# Side-chain substitutions in a minibinder against an integron gene cassette protein

The target is a bacterial integron gene cassette protein, or possibly one domain of it.

Target sequence: MKNLEPSVIRQRLIIEGHYGINADGKTIKYYLKELSKVLKMRIFSGPYSWPPDKWDNQDVPLYELNGFVAWTESGCHVYAWRKVKFFTSDIYSCKKFDVKKVVMFTKDFFKSKDLVHQEI

Starting 74-residue helical minibinder: GLEEEAKRLLEEMDRLMDRVDFPSMKDVINPFFDLREAYRTYKRTGDERKLRRAYRKFRRKFRRFLRKLRRRRQ

The predicted pose of the binder on its target:
């Protein structure tokens, strides 16, 4: 891919796998908060997650899990499909970050046995 | 009863999550999320057996975790 602006750092990491835990919106919010600490990213906004705890219990199983955090140096988005227990974590940063650290943390957090990743 | 006790522990853990790092919580965090799921299932269906199992597991792990925190004077 042609580097259209060499003066801007852009590090992108796509992580995905199946999770081995019971997860809900609070799980996703907690992951994003702890990931921010692991990467030493300053939170600009969030983390946010869906569905929120206050939604009706009957509605919660109908919604996939979604969440994001905005850092002053970019952010992270997570999406998870509950029926198949599959998730993605997409990280975009204008600041260099340790890919191995993120991958290890994410694998451990979600108890994933098949986690894969790719830098872009 | 069981519902009220489970809710009390869930709320207590919720208050602690902001102050404790993930490595320190590793043994208690998944039982916590399991209990959250069991609690929602109970509210929807009345399944007390699942709630009781998840509650007992979480309570055991949580008590151990709290003892570890006290030894570190946090």
């Amino acid at each position: 891919m042609k580097n259209l602006e060499p003066s801007v750092i852009r590090q992108r990491l796509i992580i995905e796998g199946h999770y081995g835990i019971n997860a809900d919106g609070k799980t996703i919010k907690y992951y994003l908060k702890e990931l921010s600490k692991v990467l030493k990213m300053r939170i600009f906004s969030g983390p946010y997650s869906w569905p929120p705890d206050k939604w009706d219990n009957q509605d919660v199983p109908l919604y996939e899990l979604n969440g994001f955090v905005a850092w002053t140096e970019s952010g992270c988005h997570v999406y998870a499909w509950r029926k198949v227990k599959f998730f993605t974590s997409d990280i975009y940063s204008c600041k260099k970050f340790d890919v191995k650290k993120v991958v290890m943390f994410t694998k451990d957090f979600f108890k994933s046995k098949d986690l894969v990743h790719q830098e872009i | 009863g069981l519902e009220e006790e489970a809710k009390r522990l869930l709320e207590e853990m919720d208050r602690l999550m902001d102050r404790v790092d993930f490595p320190s919580m590793k043994d208690v965090i998944n039982p916590f999320f399991d209990l959250r799921e069991a609690y929602r299932t109970y509210k929807r269906t009345g399944d007390e057996r699942k709630l009781r199992r998840a509650y007992r597991k979480f309570r055991r792990k949580f008590r151990r975790f709290l003892r570890k925190l006290r030894r570190r004077r946090q």

The site combines a helical surface, including target K26, Y30, E34, F105 and F109, with loop residues such as N22 and D24. All structures here are models of the complex, and the outcomes are predicted from them rather than measured. Each candidate is compared with the parent sequence, meaning the best design so far. Substitution positions always refer to the binder.

## The target's helical face and neighboring loops

Candidate 1 changes D to K at position 18, which forms a salt bridge with target K33, and I to V at position 29, which rests against target Y30. Predicted affinity falls sharply. The model cannot place this binder reliably. Charge repulsion and a smaller hydrophobic contact are both plausible causes.

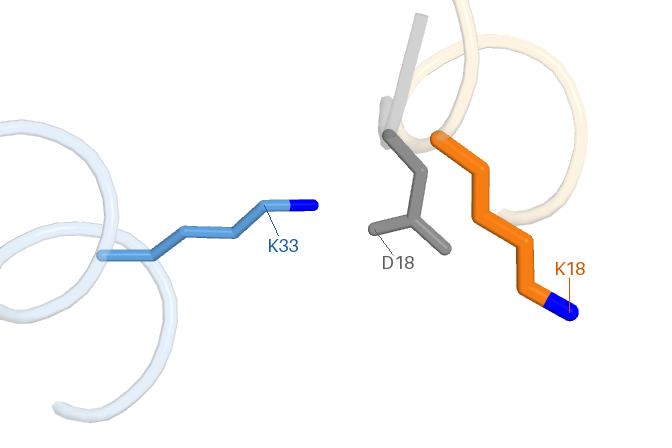
D to K at position 18 near target K33, overlaid on the parent's pose, with the old side chain gray, the new one orange and target residues blue. Each close-up shows one of several predicted models, with close polar atoms joined by dashes; the description keeps to bonds found in a majority of the models.

Candidate 2 combines D to S at position 21, F to Y at 22, R to K at 36 and E to H at 37. In that order, the old residues graze target E34; lie against target E34, F105, D108 and F109; pair with target D24; and contact target N22. The calculation favors this set, which becomes the parent sequence. Binder S21 hydrogen-bonds to target K37, and binder Y22 keeps the aromatic contacts while adding a hydrogen bond to target D108. Binder K36 bridges target D24 and D53, and binder H37 hydrogen-bonds to target Q58 and D59. The added polar contacts may explain the gain, but no single substitution can be credited.

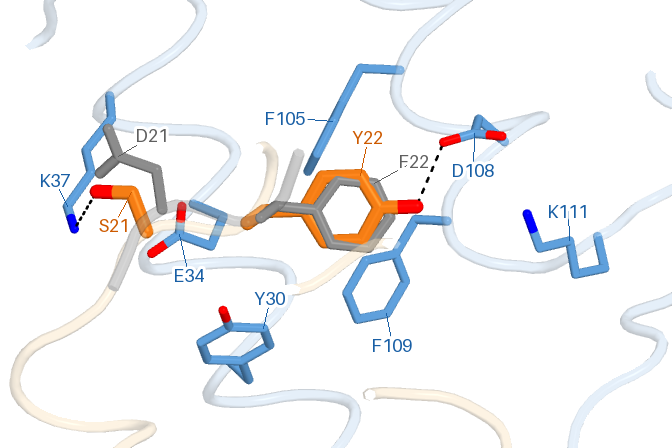
F to Y at position 22 and D to S at 21, with target Y30, E34, K37, F105, D108 and F109.

Candidate 3 has N to Q at position 30, F to M at 33, K to R at 36 and R to F at 44. Position 30 only skims the target, 33 covers target I21, N22 and T27, and 36 and 44 pair with target acids, the latter with D59. It is less likely to bind, by the model. Binder R36 keeps the salt bridges, but binder M33 reaches only target T27 and binder F44 cannot pair with a charge. Either loss could contribute.

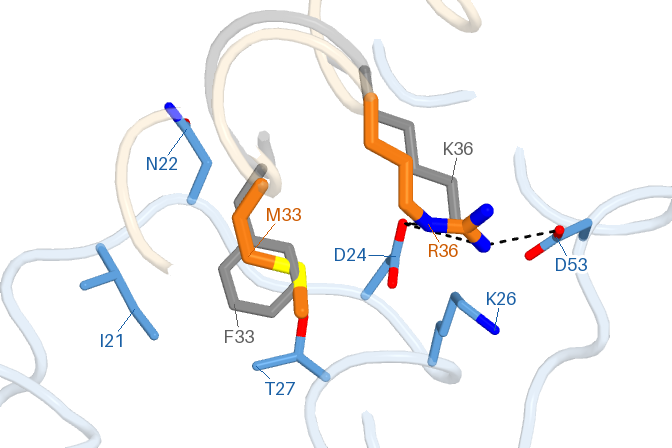
K to R at position 36 and F to M at 33, with target I21, N22, D24, K26, T27 and D53.

Candidate 4 makes one substitution, Y to R at position 22, where the ring lies against target F105 and F109 and hydrogen-bonds to target D108. This is expected to reduce affinity greatly, and no dependable pose emerges. Despite the nearby acids, a flexible, charged side chain probably cannot replace a ring on this hydrophobic patch.

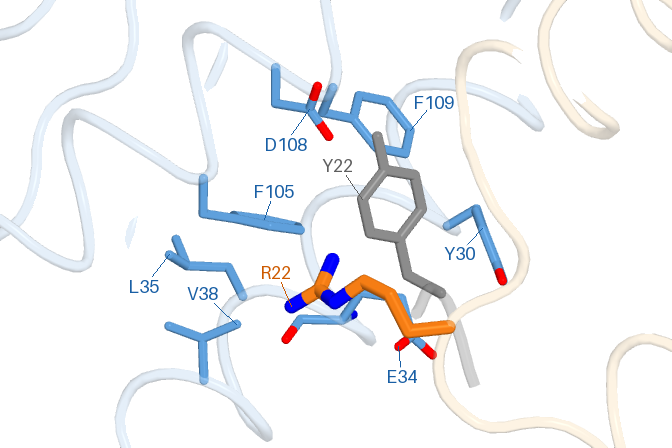
Y to R at position 22, overlaid on the parent's pose, with target Y30, E34, F105, D108 and F109.

## The acidic loops and target Y30

Candidate 5 carries M to F at position 25, K to Y at 36, R to K at 40 and T to V at 41. Position 25 brushes target Y30, 36 and 40 form salt bridges with target D24 and D53, and 41 hydrogen-bonds to target D59. The calculation strongly disfavors it. Its placement is uncertain, though added bulk or the lost charge at 36 might be responsible.

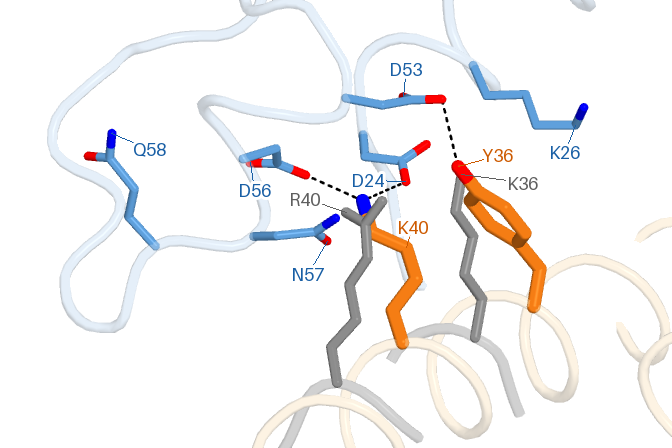
R to K at position 40 and K to Y at 36, with target D24, K26, D53 and D56.

Candidate 6 changes F to V at position 33, D to E at 34, K to N at 36 and R to K at 40. The first two contact target N22, and the others pair with target D24 and D53. Predicted affinity holds about level, so the parent stays. Binder N36 hydrogen-bonds to target D53, binder K40 keeps a salt bridge there, and binder Y22 and M25 settle against target Y30. These contacts may offset the lost pairing with target D24.

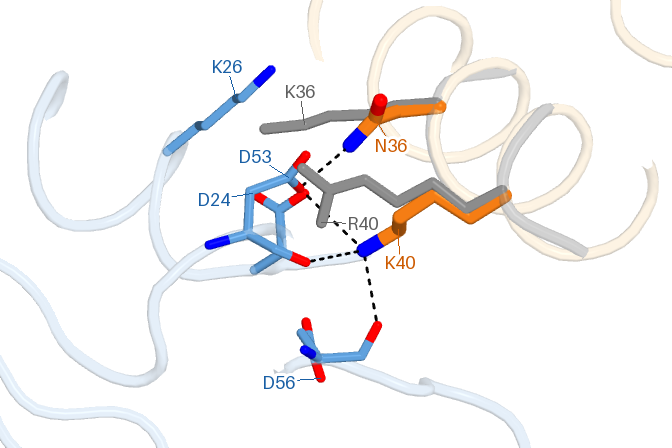
R to K at position 40 and K to N at 36, with the parent overlaid on the new pose, near target D24, K26, D53 and D56.

Candidate 7 is I to Y at position 29, which leans on target Y30. By the model, it is far less likely to bind, with no trustworthy pose. The larger, polar-tipped ring may not fit the space beside the target's tyrosine.

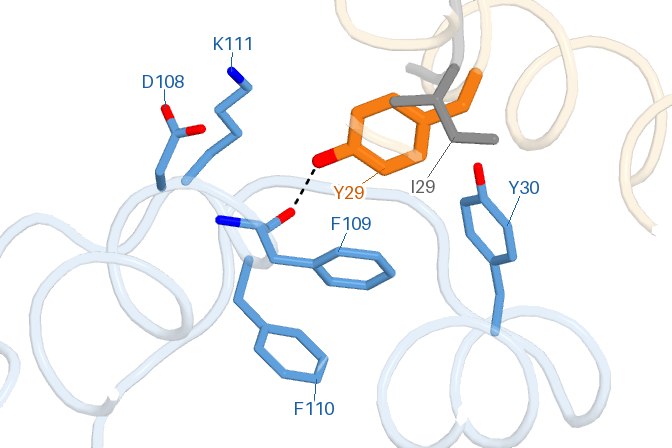
I to Y at position 29, with target Y30, D108, F109, F110 and K111.

Candidate 8 is T to V at position 41, whose hydroxyl hydrogen-bonds to target D59. It is expected to enhance affinity and is carried forward. The valine makes no lasting target contact, while binder D18 gains a salt bridge with target K26 and binder Y22 meets target Y30. The effect may be indirect, as the local contacts do not explain it.

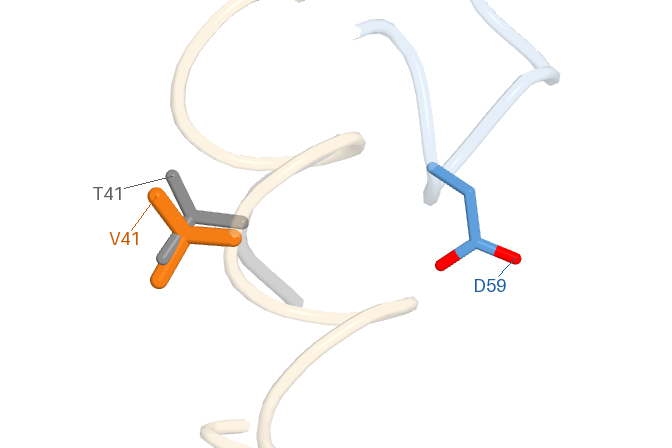
T to V at position 41, near target D59.

## Around target K26, Y30 and W55

Candidate 9 brings D to T at position 14, D to E at 18, D to E at 34 and R to W at 40. Positions 14 and 18 pair with target K26, 34 hydrogen-bonds to target N22, and 40 bridges target D24 and D53. Predicted affinity drops steeply, and the model finds no reliable arrangement. Removing charged partners for both a basic and an acidic patch is a plausible cause.

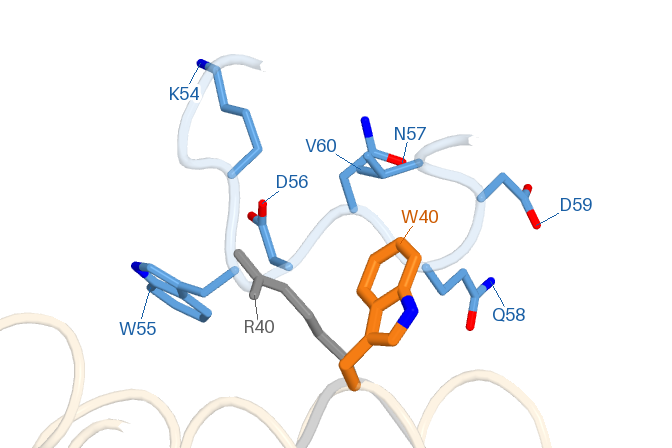
R to W at position 40, overlaid on the parent's pose, with target K54, W55, D56 and Q58.

Candidate 10 pairs E to L at position 11, next to target W55, with I to L at 29, next to target Y30. The pair is expected to help and becomes the parent sequence. Both leucines keep those neighbors, and binder M17 regains a backbone hydrogen bond to target K33. Leucine may suit the tryptophan better than glutamate does, or fit the tyrosine better than isoleucine, but the effects are not separated.

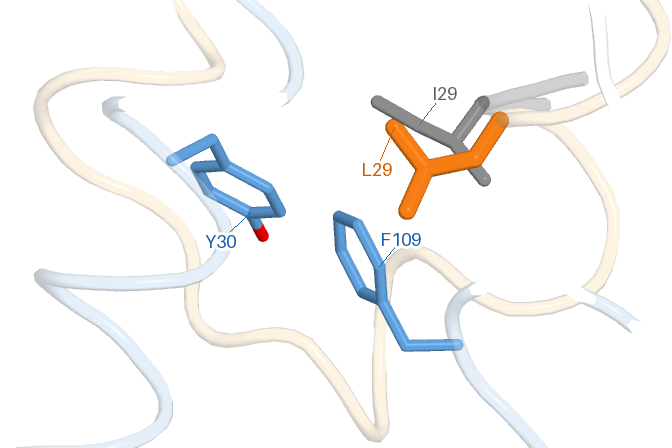
I to L at position 29, with target Y30 and F109.

Candidate 11 has L to E at position 11, S to D at 21, Y to M at 22 and K to N at 36. The old residues respectively meet target W55, K37, the F105 and F109 patch, and D24 and D53. It is heavily disfavored by the calculation and has no settled pose. Losing the ring at 22 is a reasonable suspect, given candidate 4.

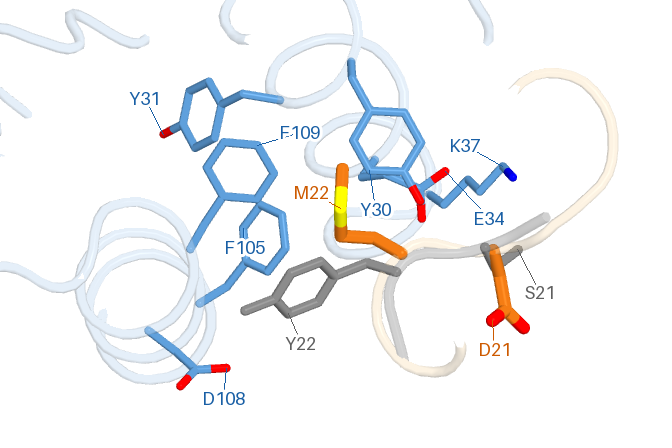
Y to M at position 22 and S to D at 21, overlaid on the parent's pose, with target Y30, E34, K37, F105 and F109.

Candidate 12 changes D to T at position 14, which pairs with target K26 but lies near the like-charged target D53, and D to Y at 34, which hydrogen-bonds to target N22. This is expected to hurt badly. The pose is unresolved. As in candidate 9, the lost acid at 14 may matter, although position 34 changes both times too.

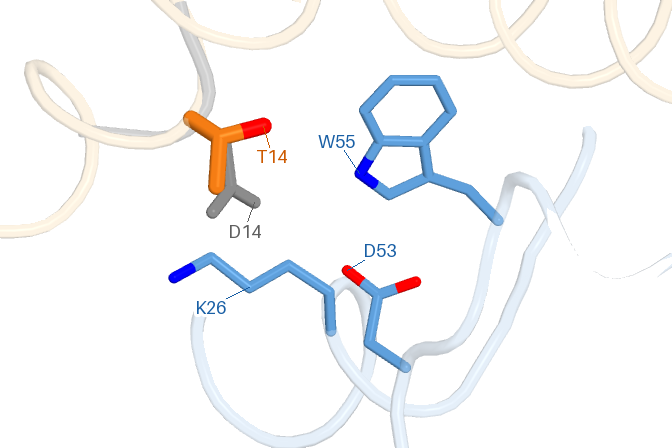
D to T at position 14, with target K26, D53 and W55.

## The rim and the loop-facing helix

Candidate 13 makes V to A at position 28 and Y to L at 55, neither of which steadily contacts the target. Predicted affinity is essentially unchanged, and the parent is kept. The replacements also stay clear of the target, which probably explains the tolerance.

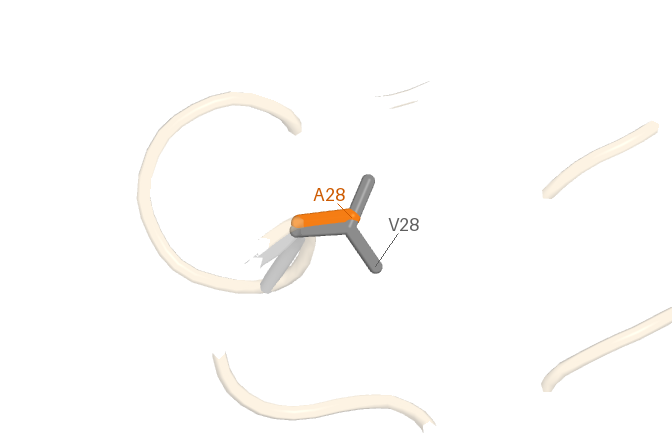
V to A at position 28, with no target residue close enough to draw.

Candidate 14 combines R to D at position 19, P to H at 23, H to L at 37 and R to K at 40. The first two graze target K33 and E34, 37 contacts target N22, and 40 bridges target D24 and D53. The model rates it much less likely to bind. Binder K40 pairs only with target D24, and binder S21 loses its hydrogen bond to target K37. Lysine at 40 is tolerated in candidate 6, so context or the other substitutions probably matter.

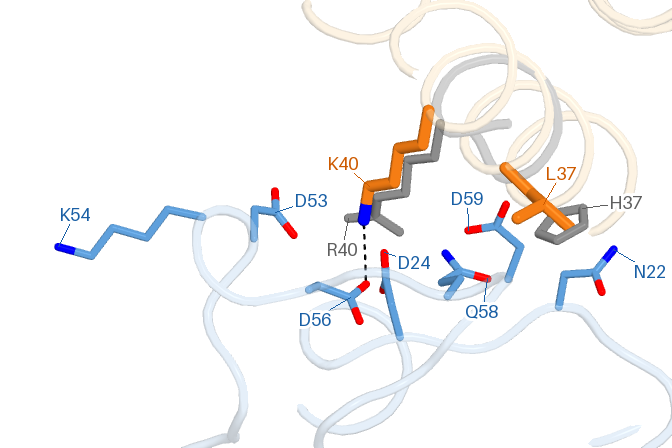
R to K at position 40 and H to L at 37, with target N22, D24, D53 and Q58.

Candidate 15 changes F to Y at position 33, which covers target I21, N22 and T27, and R to H at 40, the partner of target D24 and D53. A large fall in affinity is predicted. The tyrosine keeps the same neighbors, but the short, mostly neutral histidine loses the salt bridges, making it the likelier cause.

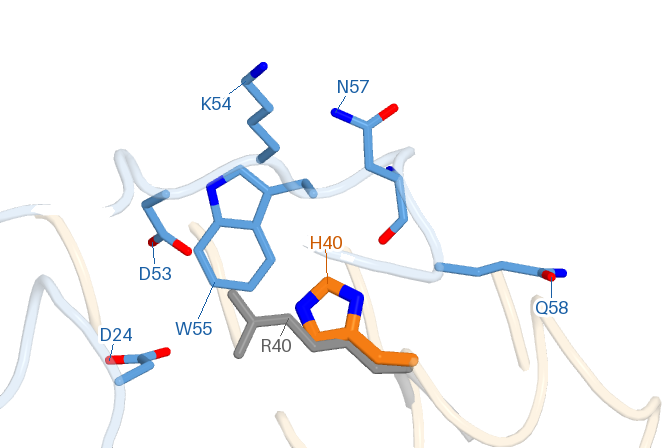
R to H at position 40, with target D24, D53, K54, W55 and N57.

Candidate 16 has L to V at position 10, D to N at 18, F to H at 33 and R to Q at 40. These positions respectively meet target W55, K26, the surface around T27, and D24 and D53. The set is expected to reduce affinity substantially. Binder V10 and H33 keep their neighbors, binder N18 only hydrogen-bonds to target K26, and binder Q40 turns to target W55. Neutral amides seem poor replacements for these charge pairs.

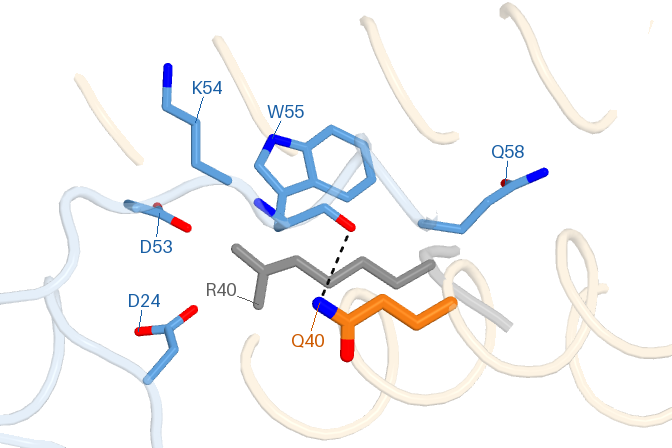
R to Q at position 40, with target D24, D53, K54, W55 and Q58.

## Beside target K33, D108 and I21

Candidate 17 is R to E at position 19, which just reaches target K33. The calculation is indifferent, so the parent remains. The glutamate contact is equally marginal, probably too slight for the reversed charge to matter.

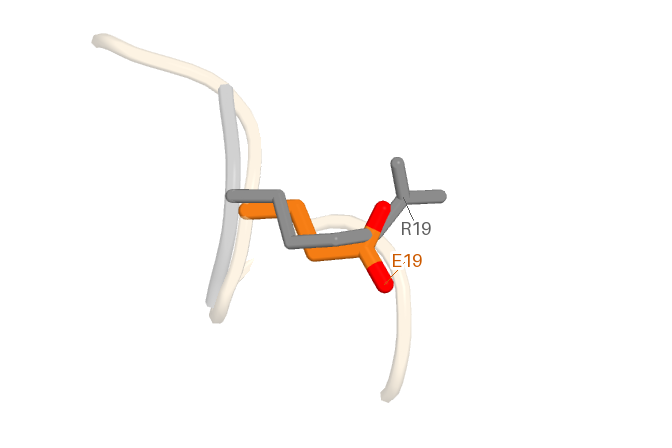
R to E at position 19, with no target residue near enough to show.

Candidate 18 makes D to Y at position 18, Y to V at 22, K to N at 26 and H to S at 37. The old residues respectively pair with target K26, cover target F105 and F109, pair with target D108 and contact target N22. Predicted affinity plunges, and the binder cannot be placed with confidence. Losing the ring and the salt bridges together probably removes too much support.

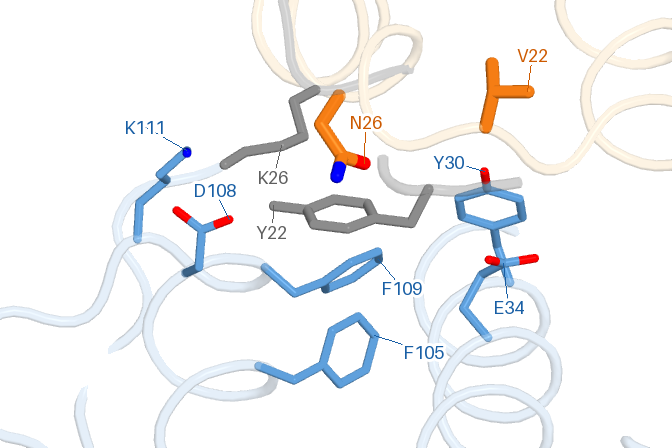
Y to V at position 22 and K to N at 26, overlaid on the parent's pose, with target Y30, E34, F105, D108 and F109.

Candidate 19 changes N to E at position 30, which skims target I21, and K to A at 61, which has no lasting target contact. It is about as likely to bind as the parent, by the model, and is not adopted. Binder E30 only brushes target G20, I21 and K111, so it probably adds little.

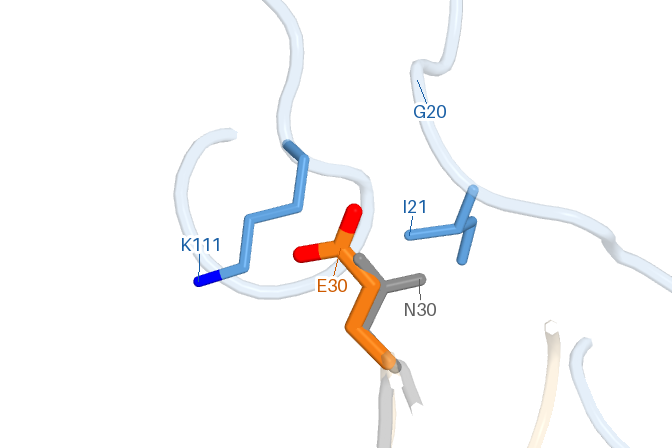
N to E at position 30, with target G20, I21 and K111.

## The whole interface

The best design is candidate 10, which also carries the substitutions from candidates 2 and 8. It has a confidently modeled interface and is predicted to bind far better than the starting design.

Final sequence: GLEEEAKRLLLEMDRLMDRVSYPSMKDVLNPFFDLKHAYRVYKRTGDERKLRRAYRKFRRKFRRFLRKLRRRRQ

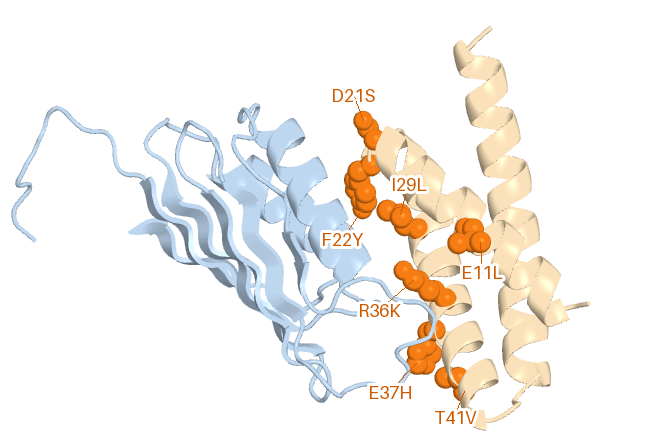
The final complex, with the target pale blue, the binder pale orange and side chains that differ from the start as orange spheres.

The predictions favor a ring at binder position 22 against target Y30, F105 and F109, with tyrosine also able to hydrogen-bond to target D108. They favor a medium-sized aliphatic side chain at 29 beside target Y30. The best design also has leucines at 10 and 11 against target W55, serine at 21 for target K37, and phenylalanine at 33 over target I21, N22 and T27.

Around these contacts, the favored charges complement the target: aspartates at 14 and 18 for target K26, lysine at 26 for target D108, and lysine at 36 and arginine at 40 for target D24 and D53. These preferences come from combined substitutions, so they are less certain. Valine is favored over threonine at 41, while 19, 28, 30, 55 and 61 tolerate the changes tried.

The clearest things to avoid, by the model, are arginine at 22 and tyrosine at 29. Every candidate that loses the ring at 22, the acid at 14 or 18, or the positive charge at 40 is also strongly disfavored.